The target is subunit IIA of a PTS sugar transporter from the PVC group of bacteria. Its site combines helices, a strand and loops, with hydrophobic side chains lying among charged and polar ones.

Target sequence: MKIFSYLDERLIFLLDAPSKEEALDTLVSKTISILQLPEGERFHQAILDREKIVSTGIGMGVAIPHAKLNSYSNFFVTLGILNKGVDWNALDNAPVRFVFLIGGPADRQTEYLKILSTLTVALRDEELRKQLISSTSAQEVLKFFEEL

Starting design, a 63-residue minibinder: MNKEIQKQLEYYAKKYKETGDLAALFLFWLTLTDYVWDEVKDEEIKKEILKKVKEKFQYLLFN

In silico complex, binder last:
């Protein structure tokens, strides 16, 4: 399945955040509110707990904060594009510009791994990353993923 | 180890070894750290393993 099918225009944000913690809090809070997520506080804490021990900053300016809860039925992806690089303690020590917040069920590991691989392969493309940084609206961002 | 996860880790390792594809390295890293996060129950052992795994992957990335 294409990553475009997991994206939602309401869950794409162009942010100016001074820190990892503020970026995460903003993206998680907006996701909980827009999707009306059950157990929102538990989801929020799970994101922070996973990120605290080992950063999900995987390289190339990308972080993939995530949490899986048994009460969730479907995967969802929130995209934050950060106006300035933010320190995320990433594997390659580069600042993060692209945050893919992922939530969903705890018992669908194959689908989770496919979302991760599709995102990582897509973001290997430097031209896509340039297009995302130059974007001025969620609608413009969504179009670039639709064309994948 | 879950067989699905083991299969994915083996795939990513092979792809990185054969092609040098950094995306495969990053996917291996994330998949492995998620596995440790989910399966290791002792918090101090979990932290120690994840620290060592990060150090090894940073070495591979920069050398």
């Amino acid at each position: 399945m294409k990553i475009f099918s997991y994206l939602d225009e309401r869950l794409i944000f162009l942010l100016d955040a001074p820190s990892k913690e503020e970026a995460l809090d903003t993206l998680v809070s907006k996701t909980i509110s827009i999707l009306q997520l059950p157990e929102g506080e538990r989801f929020h804490q799970a994101i922070l707990d996973r990120e605290k021990i080992v950063s999900t900053g995987i390289g190339m300016g990308v972080a993939i904060p995530h949490a899986k809860l048994n009460s969730y039925s479907n995967f969802f992806v929130t995209l934050g594009i950060l106006n300035k690089g933010v320190d995320w303690n990433a594997l390659d020590n580069a600042p993060v510009r692209f945050v893919f917040l992922i939530g969903g069920p705890a018992d669908r590991q194959t689908e989770y791994l496919k979302i991760l691989s599709t995102l990582t392969v897509a973001l290997r493309d430097e031209e896509l990353r340039k297009q995302l940084i130059s974007s001025t609206s969620a609608q413009e961002v969504l179009k670039f993923f639709e064309e994948l | 180890m879950n067989k699905e996860i083991q299969k994915q880790l083996e795939y990513y390792a092979k792809k990185y070894k054969e092609t040098g594809d950094l995306a495969a390295l990053f996917l291996f890293w994330l998949t492995l750290t998620d596995y440790v996060w989910d399966e290791v129950k002792d918090e101090e052992i979990k932290k120690e393993i994840l620290k060592k795994v990060k150090e090894k992957f940073q070495y591979l990335l920069f050398n």

Structures and outcomes here are computed, not measured, with each effect resting on a prediction model's assessment of the interface.

The binder's second helix lies across the site, while its first meets target Gln109 and Thr110 and its third runs from target Ile53 to the loop around Leu91. Each step modifies the current lead, initially the starting design. Changed residues always belong to the binder, and the partners they touch belong to the target.

We begin with Ile5Glu+Leu27Lys+Asp34Leu. Ile5 touches Gln109, and Leu27 rests against Leu116, Ser117 and Thr120. Asp34 forms a salt bridge with Arg50 and hydrogen bonds with His66 and Tyr112. This variant is predicted to bind far worse than the start, and it has no reliable placement. Putting charge against a leucine while removing a well-paired carboxylate is a likely cause.

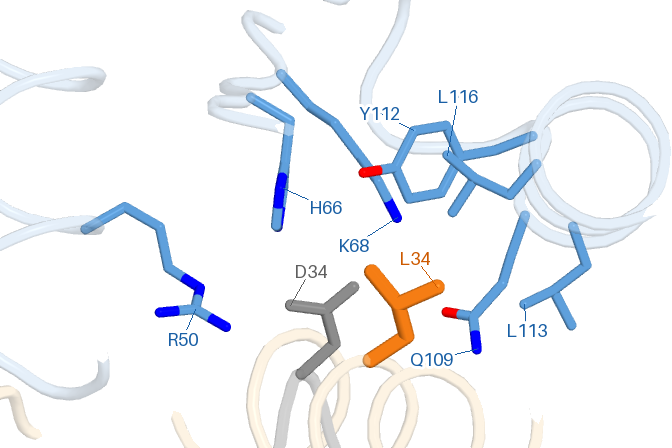
Asp34Leu, with the old side chain gray, the new one orange, and target residues including Arg50, His66 and Tyr112 blue. Dashes in these pictures mark polar contacts in a single prediction; the description keeps to bonds found in a majority of the models.

Trp29Val shrinks a second-helix residue that touches Val54 and Leu91. With this change, the binder is expected to bind about as strongly, so the lead stays. Valine keeps only Leu91, suggesting that the large indole is dispensable.

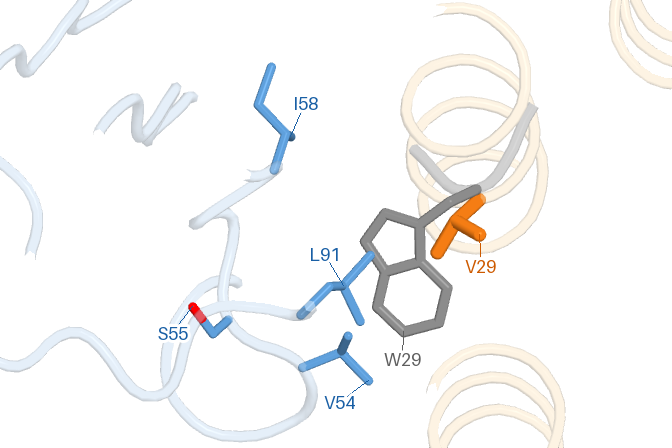
Trp29Val beside target Val54 and Leu91.

Ile5Gln+Leu27Ala+Leu50Val alters the contacts with Gln109 and the Leu116 patch, along with third-helix Leu50, which covers Ile53 and Val54. Predicted affinity decreases relative to the current lead. Gln5 and Ala27 have no lasting partners, and Val50 reaches only Val54, so lost hydrophobic packing may be responsible.

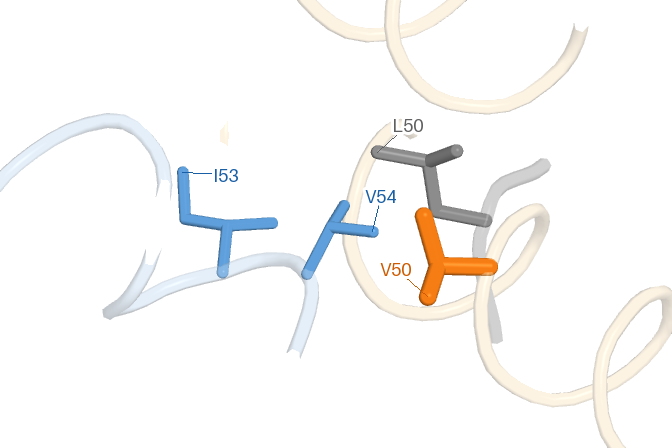
Leu50Val beside target Ile53 and Val54.

Next comes Leu27Ile+Trp37Gln+Phe57Leu+Leu61Phe. Leu27 sits on the Leu116 patch, Trp37 on Asp49, Arg50 and Ile53, Phe57 on Leu91, and Leu61 on Leu91 and Asp92. The set hardly alters modelled binding and is not kept. Ile27 loses Thr120, and Leu57 and Phe61 withdraw from Leu91, but a hydrogen bond from Gln37 to Arg50 may help compensate.

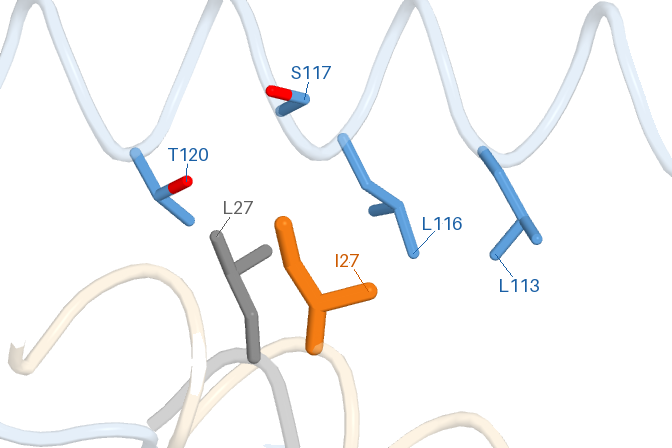
Leu27Ile facing target Leu116, Ser117 and Thr120.

Leu27Met+Asp34Ile+Leu61Met revisits the residues facing Leu116, the polar cluster around Arg50, and the Leu91 loop, respectively. Predicted affinity falls sharply, and no dependable bound arrangement emerges. Isoleucine cannot supply aspartate's salt bridge or hydrogen bonds, which makes it a suspect, though this step does not isolate it.

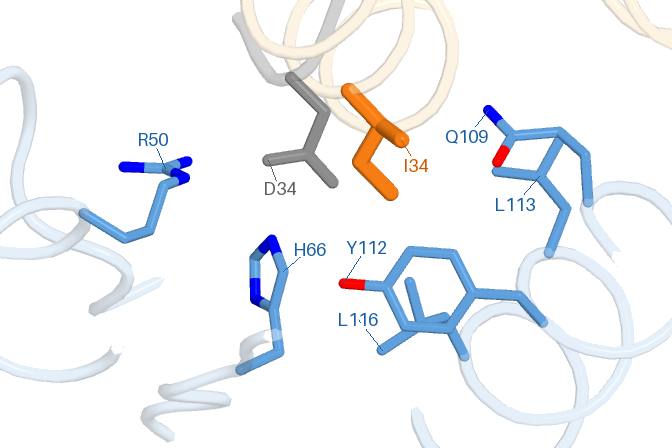
Asp34Ile among target Arg50, His66 and Tyr112.

In Asp21Arg+Leu27Phe+Gln58Met, the original loop residue Asp21 pairs with Arg124, Leu27 meets the Leu116 patch, and Gln58 hydrogen-bonds to Asn93 and the Leu91 backbone. Together the changes greatly impair predicted binding. The binder's position becomes uncertain; charge repulsion, crowding by the ring and lost hydrogen bonds could all contribute.

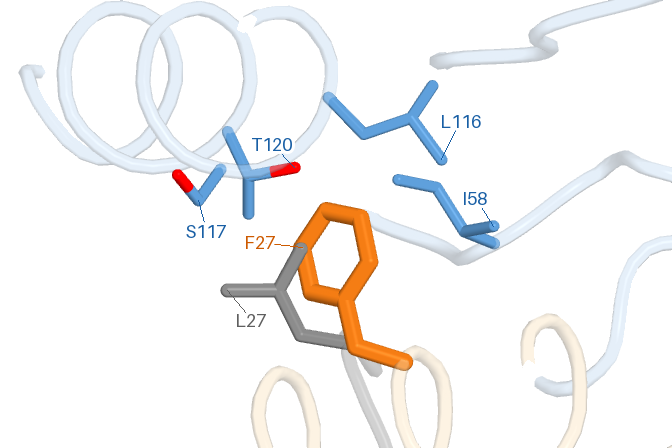
Leu27Phe near target Ile58, Leu116 and Thr120.

Trp29Tyr returns to the tryptophan lying against Val54 and Leu91. This variant is predicted to bind far better and becomes the current lead. Tyr29 retains Leu91, while binder Leu30 gains target Thr56 and binder Lys54 gains target Val54. Since valine brought no benefit, shrinking alone is not enough. Perhaps a smaller aromatic ring fills the space while letting its neighbours settle, although the contacts do not explain so large a gain.

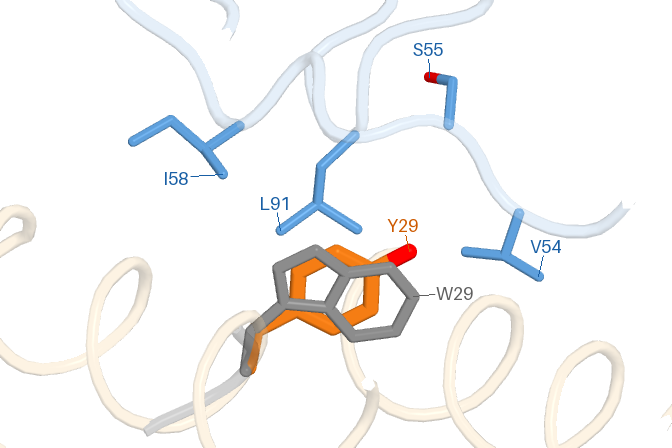
Trp29Tyr among target Val54, Ser55, Ile58 and Leu91.

Consider Ile5Pro+Tyr12Lys+Ala23Ile+Asp34Glu. Ile5 touches Gln109, Tyr12 grazes Leu113 and Ser117, Ala23 grazes Thr120 and Arg124, and Asp34 engages the polar cluster. So changed, the binder is expected to bind much less strongly than the current lead. Ile23 reaches Met60, Val121 and Arg124, but Pro5 and Lys12 lack partners and binder Asp21 loses its salt bridge. Glu34 keeps Arg50 and His66 but no longer hydrogen-bonds to Tyr112. Its extra length may fit poorly, and proline may disturb the first helix.

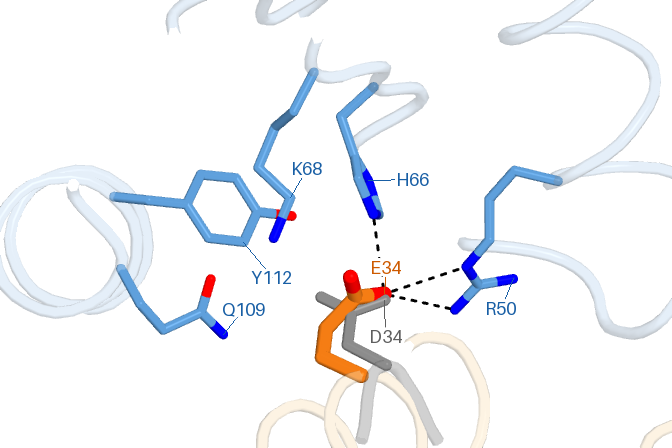
Asp34Glu with target Arg50, His66 and Tyr112.

The next step is Asn2Thr+Leu30Met+Lys54Leu+Gln58Phe. Asn2 has no stable partner, whereas Leu30 nestles among Thr56, Ile58, Ile64 and Leu116. Lys54 hydrogen-bonds to Asn89, and Gln58 to Leu91 and Asn93. Computed affinity decreases greatly, with no trustworthy placement. Leucine and phenylalanine side chains cannot make those loop hydrogen bonds, and methionine may suit the hydrophobic pocket less well.

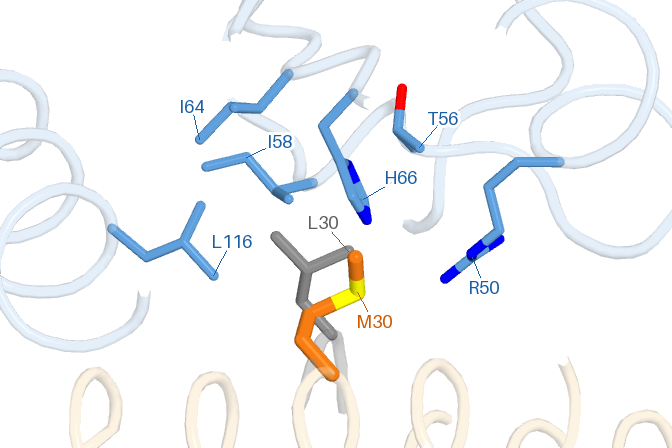
Leu30Met among target Thr56, Ile58, Ile64 and Leu116.

With Thr31Ile+Leu50Ala+Phe62Asn, the outgoing Thr31 brushes Leu113 and Leu116, Leu50 covers Ile53 and Val54, and Phe62 leans on Asp92. The combination reduces predicted binding. Ile31 settles against Leu113 and Ala50 keeps both partners, but Asn62 loses Asp92. The smaller side chains at 50 and 62 probably bury less surface.

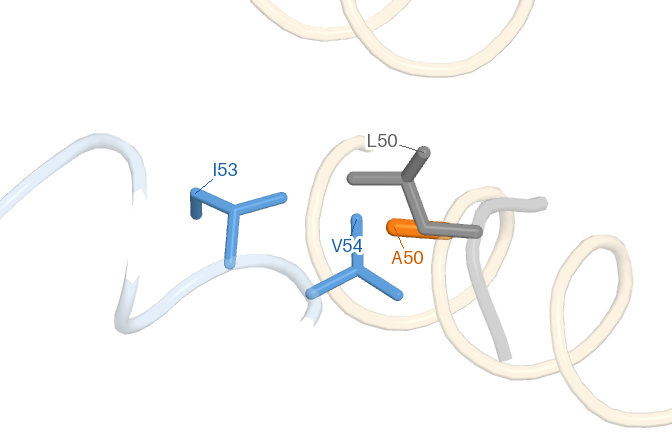
Leu50Ala opposite target Ile53 and Val54.

Glu4Pro+Ile5Thr+Trp37Tyr replaces the first-helix residues touching Thr110 and Gln109, and the ring lying over Asp49, Arg50 and Ile53. Modelled affinity rises, and all three changes join Tyr29 in the current lead. Pro4 only skims the target, Thr5 hydrogen-bonds to Gln109, and Tyr37 keeps tryptophan's partners. The new bond may help, and proline is generally tolerated near the start of a helix, but credit cannot be divided.

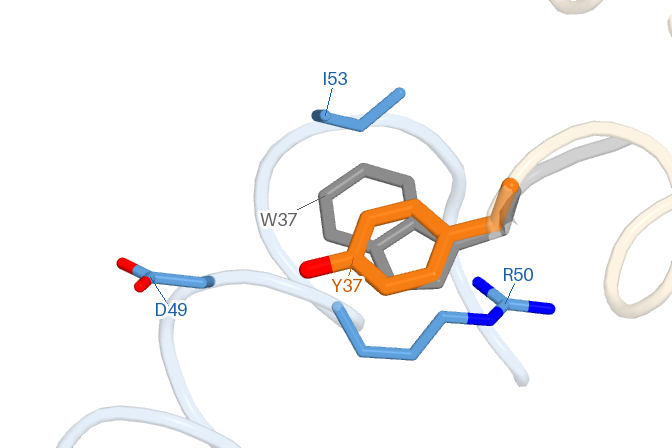
Trp37Tyr over target Asp49, Arg50 and Ile53.

Now take Leu27Ile+Asp38Glu+Lys46Trp+Leu50Asn. Leu27 occupies the Leu116 patch, Asp38 scarcely reaches Lys68, Lys46 touches Ile53, and Leu50 spans Ile53 and Val54. These changes severely impair predicted binding. Glu38 and Trp46 keep similar contacts, but Ile27 loses Thr120 and Asn50 loses Ile53. Because Ile27 was tolerated in an earlier combination, a polar asparagine facing hydrophobic residues is a plausible contributor.

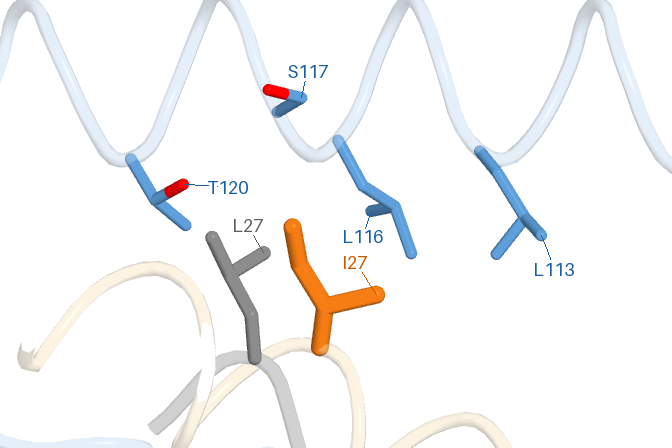
Leu27Ile alongside target Leu113, Leu116, Ser117 and Thr120.

Phe26Leu+Phe57Gly+Leu61Met changes residues that all touch Leu91; Phe26 also covers Ile58, Gly59 and Met60, and Leu61 meets Asp92. This variant is predicted to bind worse than the current lead. Met61 keeps its partners, but Leu26 retains only Ile58 and Gly57 hardly reaches Leu91. Reduced packing and a helix loosened by glycine are both possible causes.

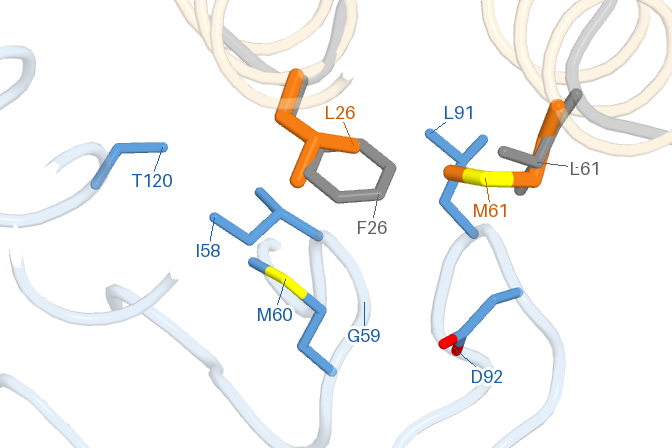
Phe26Leu and Leu61Met with target Ile58, Met60, Leu91 and Asp92.

In Asn2Leu+Leu27Met+Lys54Ile+Leu61Asn, the original Asn2 grazes Gln109, Leu27 holds the Leu116 patch, Lys54 bonds to Asn89, and Leu61 covers Leu91 and Asp92. The changed binder is expected to bind much less strongly. Met27 trades Thr120 for Leu113, Ile54 touches only Val54, and Leu2 and Asn61 make no lasting contact. A weakened hold on the target's Leu91 loop is a likely factor.

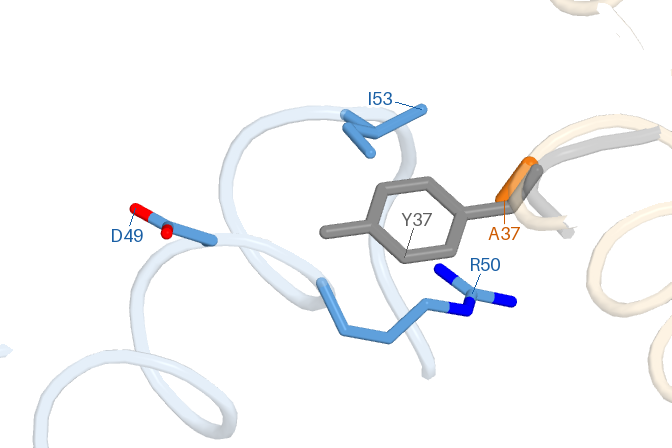
Leu27Met beside target Leu113, Leu116, Ser117 and Thr120.

Tyr37Ala+Phe57Met+Phe62Tyr replaces the ring over Asp49, Arg50 and Ile53 and those on Leu91 and Asp92. Predicted affinity decreases steeply. Met57 keeps Leu91 and Tyr62 hydrogen-bonds to the Asp92 backbone, but Ala37 reaches only Ile53. Glutamine at 37, tolerated earlier, still engaged Arg50, so reaching that arginine may matter more than having a ring.

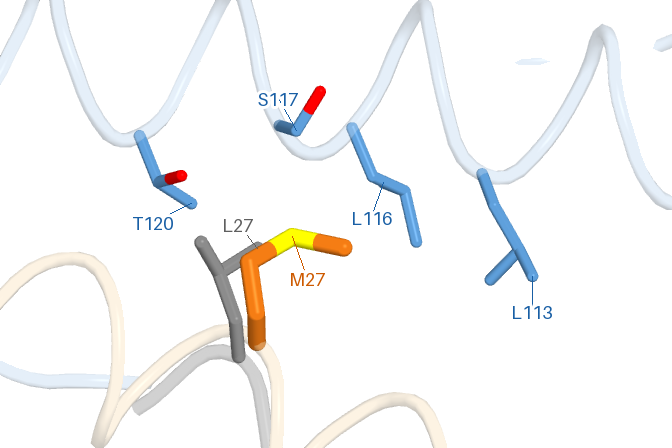
Tyr37Ala facing target Asp49, Arg50 and Ile53.

Phe26Met alone exchanges the ring touching Ile58, Gly59, Met60 and Leu91 for a flexible chain. It leaves predicted binding about the same, and the lead stands. Met26 gives up Leu91 but spans the rest, which suggests that length can substitute for aromaticity here.

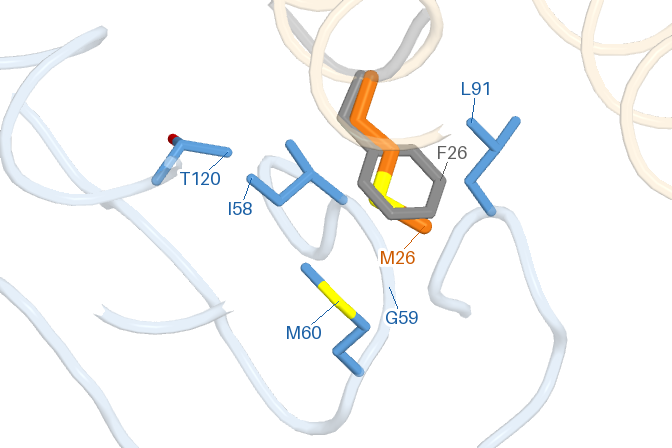
Phe26Met near target Ile58, Gly59, Met60 and Leu91.

Ala23Val+Phe26Met+Glu39Asp combines that exchange with changes at Ala23, which grazes Thr120 and Arg124, and Glu39, which has no stable partner. Computed affinity rises, and all three enter the current lead. Val23 fits against Met60, Thr120, Val121 and Arg124, Met26 behaves as before, and Asp39 stays off the target. Valine's added packing is a reasonable explanation, though it is never tested alone.

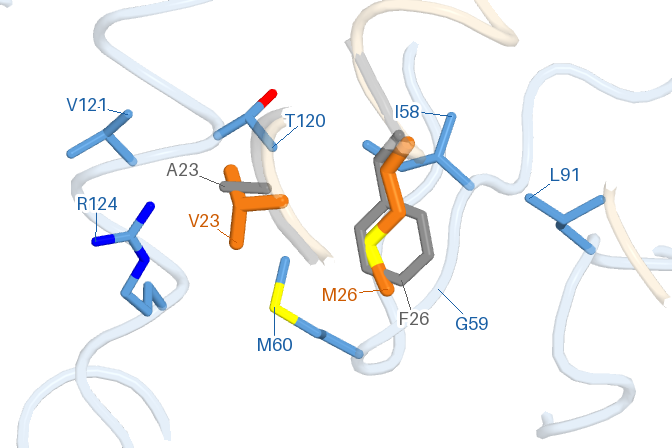
Phe26Met and Ala23Val with target Ile58, Met60, Thr120, Val121 and Arg124.

In Phe28His+Tyr35Ala+Lys47Ile+Phe57His, the original Phe28 and Tyr35 make no lasting target contact, while Lys47 touches Ile53 and Phe57 touches Leu91. The set improves predicted binding and is carried forward. Ile47 and His57 keep the same partners, and His28 and Ala35 gain none. Binder Tyr29, however, adds Val54, Ile58 and a hydrogen bond to the Ser55 backbone. The helices may sit more snugly, but that bond also appears in designs predicted to be weaker, so the cause remains uncertain.

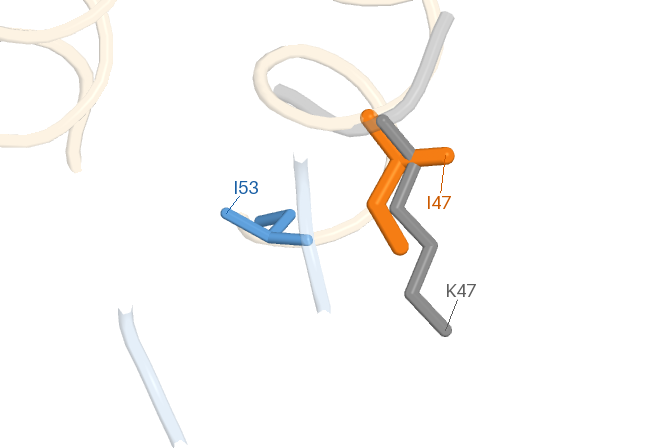
Lys47Ile next to target Ile53.

This lead is the best design overall and is predicted to bind far better than the start. It carries Glu4Pro+Ile5Thr+Ala23Val+Phe26Met+Phe28His+Trp29Tyr+Tyr35Ala+Trp37Tyr+Glu39Asp+Lys47Ile+Phe57His.

Final sequence: MNKPTQKQLEYYAKKYKETGDLVALMLHYLTLTDAVYDDVKDEEIKIEILKKVKEKHQYLLFN

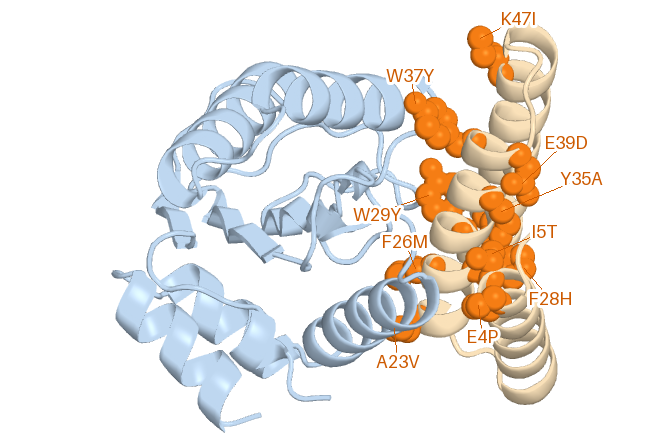
The final complex, with the target pale blue, the binder pale orange, and side chains that differ from the start as orange spheres.

The predictions favor an interface built around the binder's second helix. Tyrosine at 29 is the only improvement isolated by a single change; most other preferences are inferred from combinations. The favored helix has Asp34 pairing with target Arg50, His66 and Tyr112, leucines at 27 and 30 against target Leu116, and valine at 23 near target Val121. Methionine or phenylalanine at 26 spans target Ile58 to Met60, and position 37 suits a side chain, such as tyrosine, long enough to reach target Arg50.

Around that helix, the predictions favor binder Leu50 over target Ile53 and Val54, and binder Lys54 and Gln58 hydrogen-bonding to the Leu91 loop while Leu61 and Phe62 lie against it. Binder Thr5 and Asp21 supply polar links to target Gln109 and Arg124. The changes to avoid are those that recur in combinations with weaker predicted binding: hydrophobic replacements for paired polar residues, polar replacements on the central hydrophobic patches, and side chains trimmed too short to reach their partners.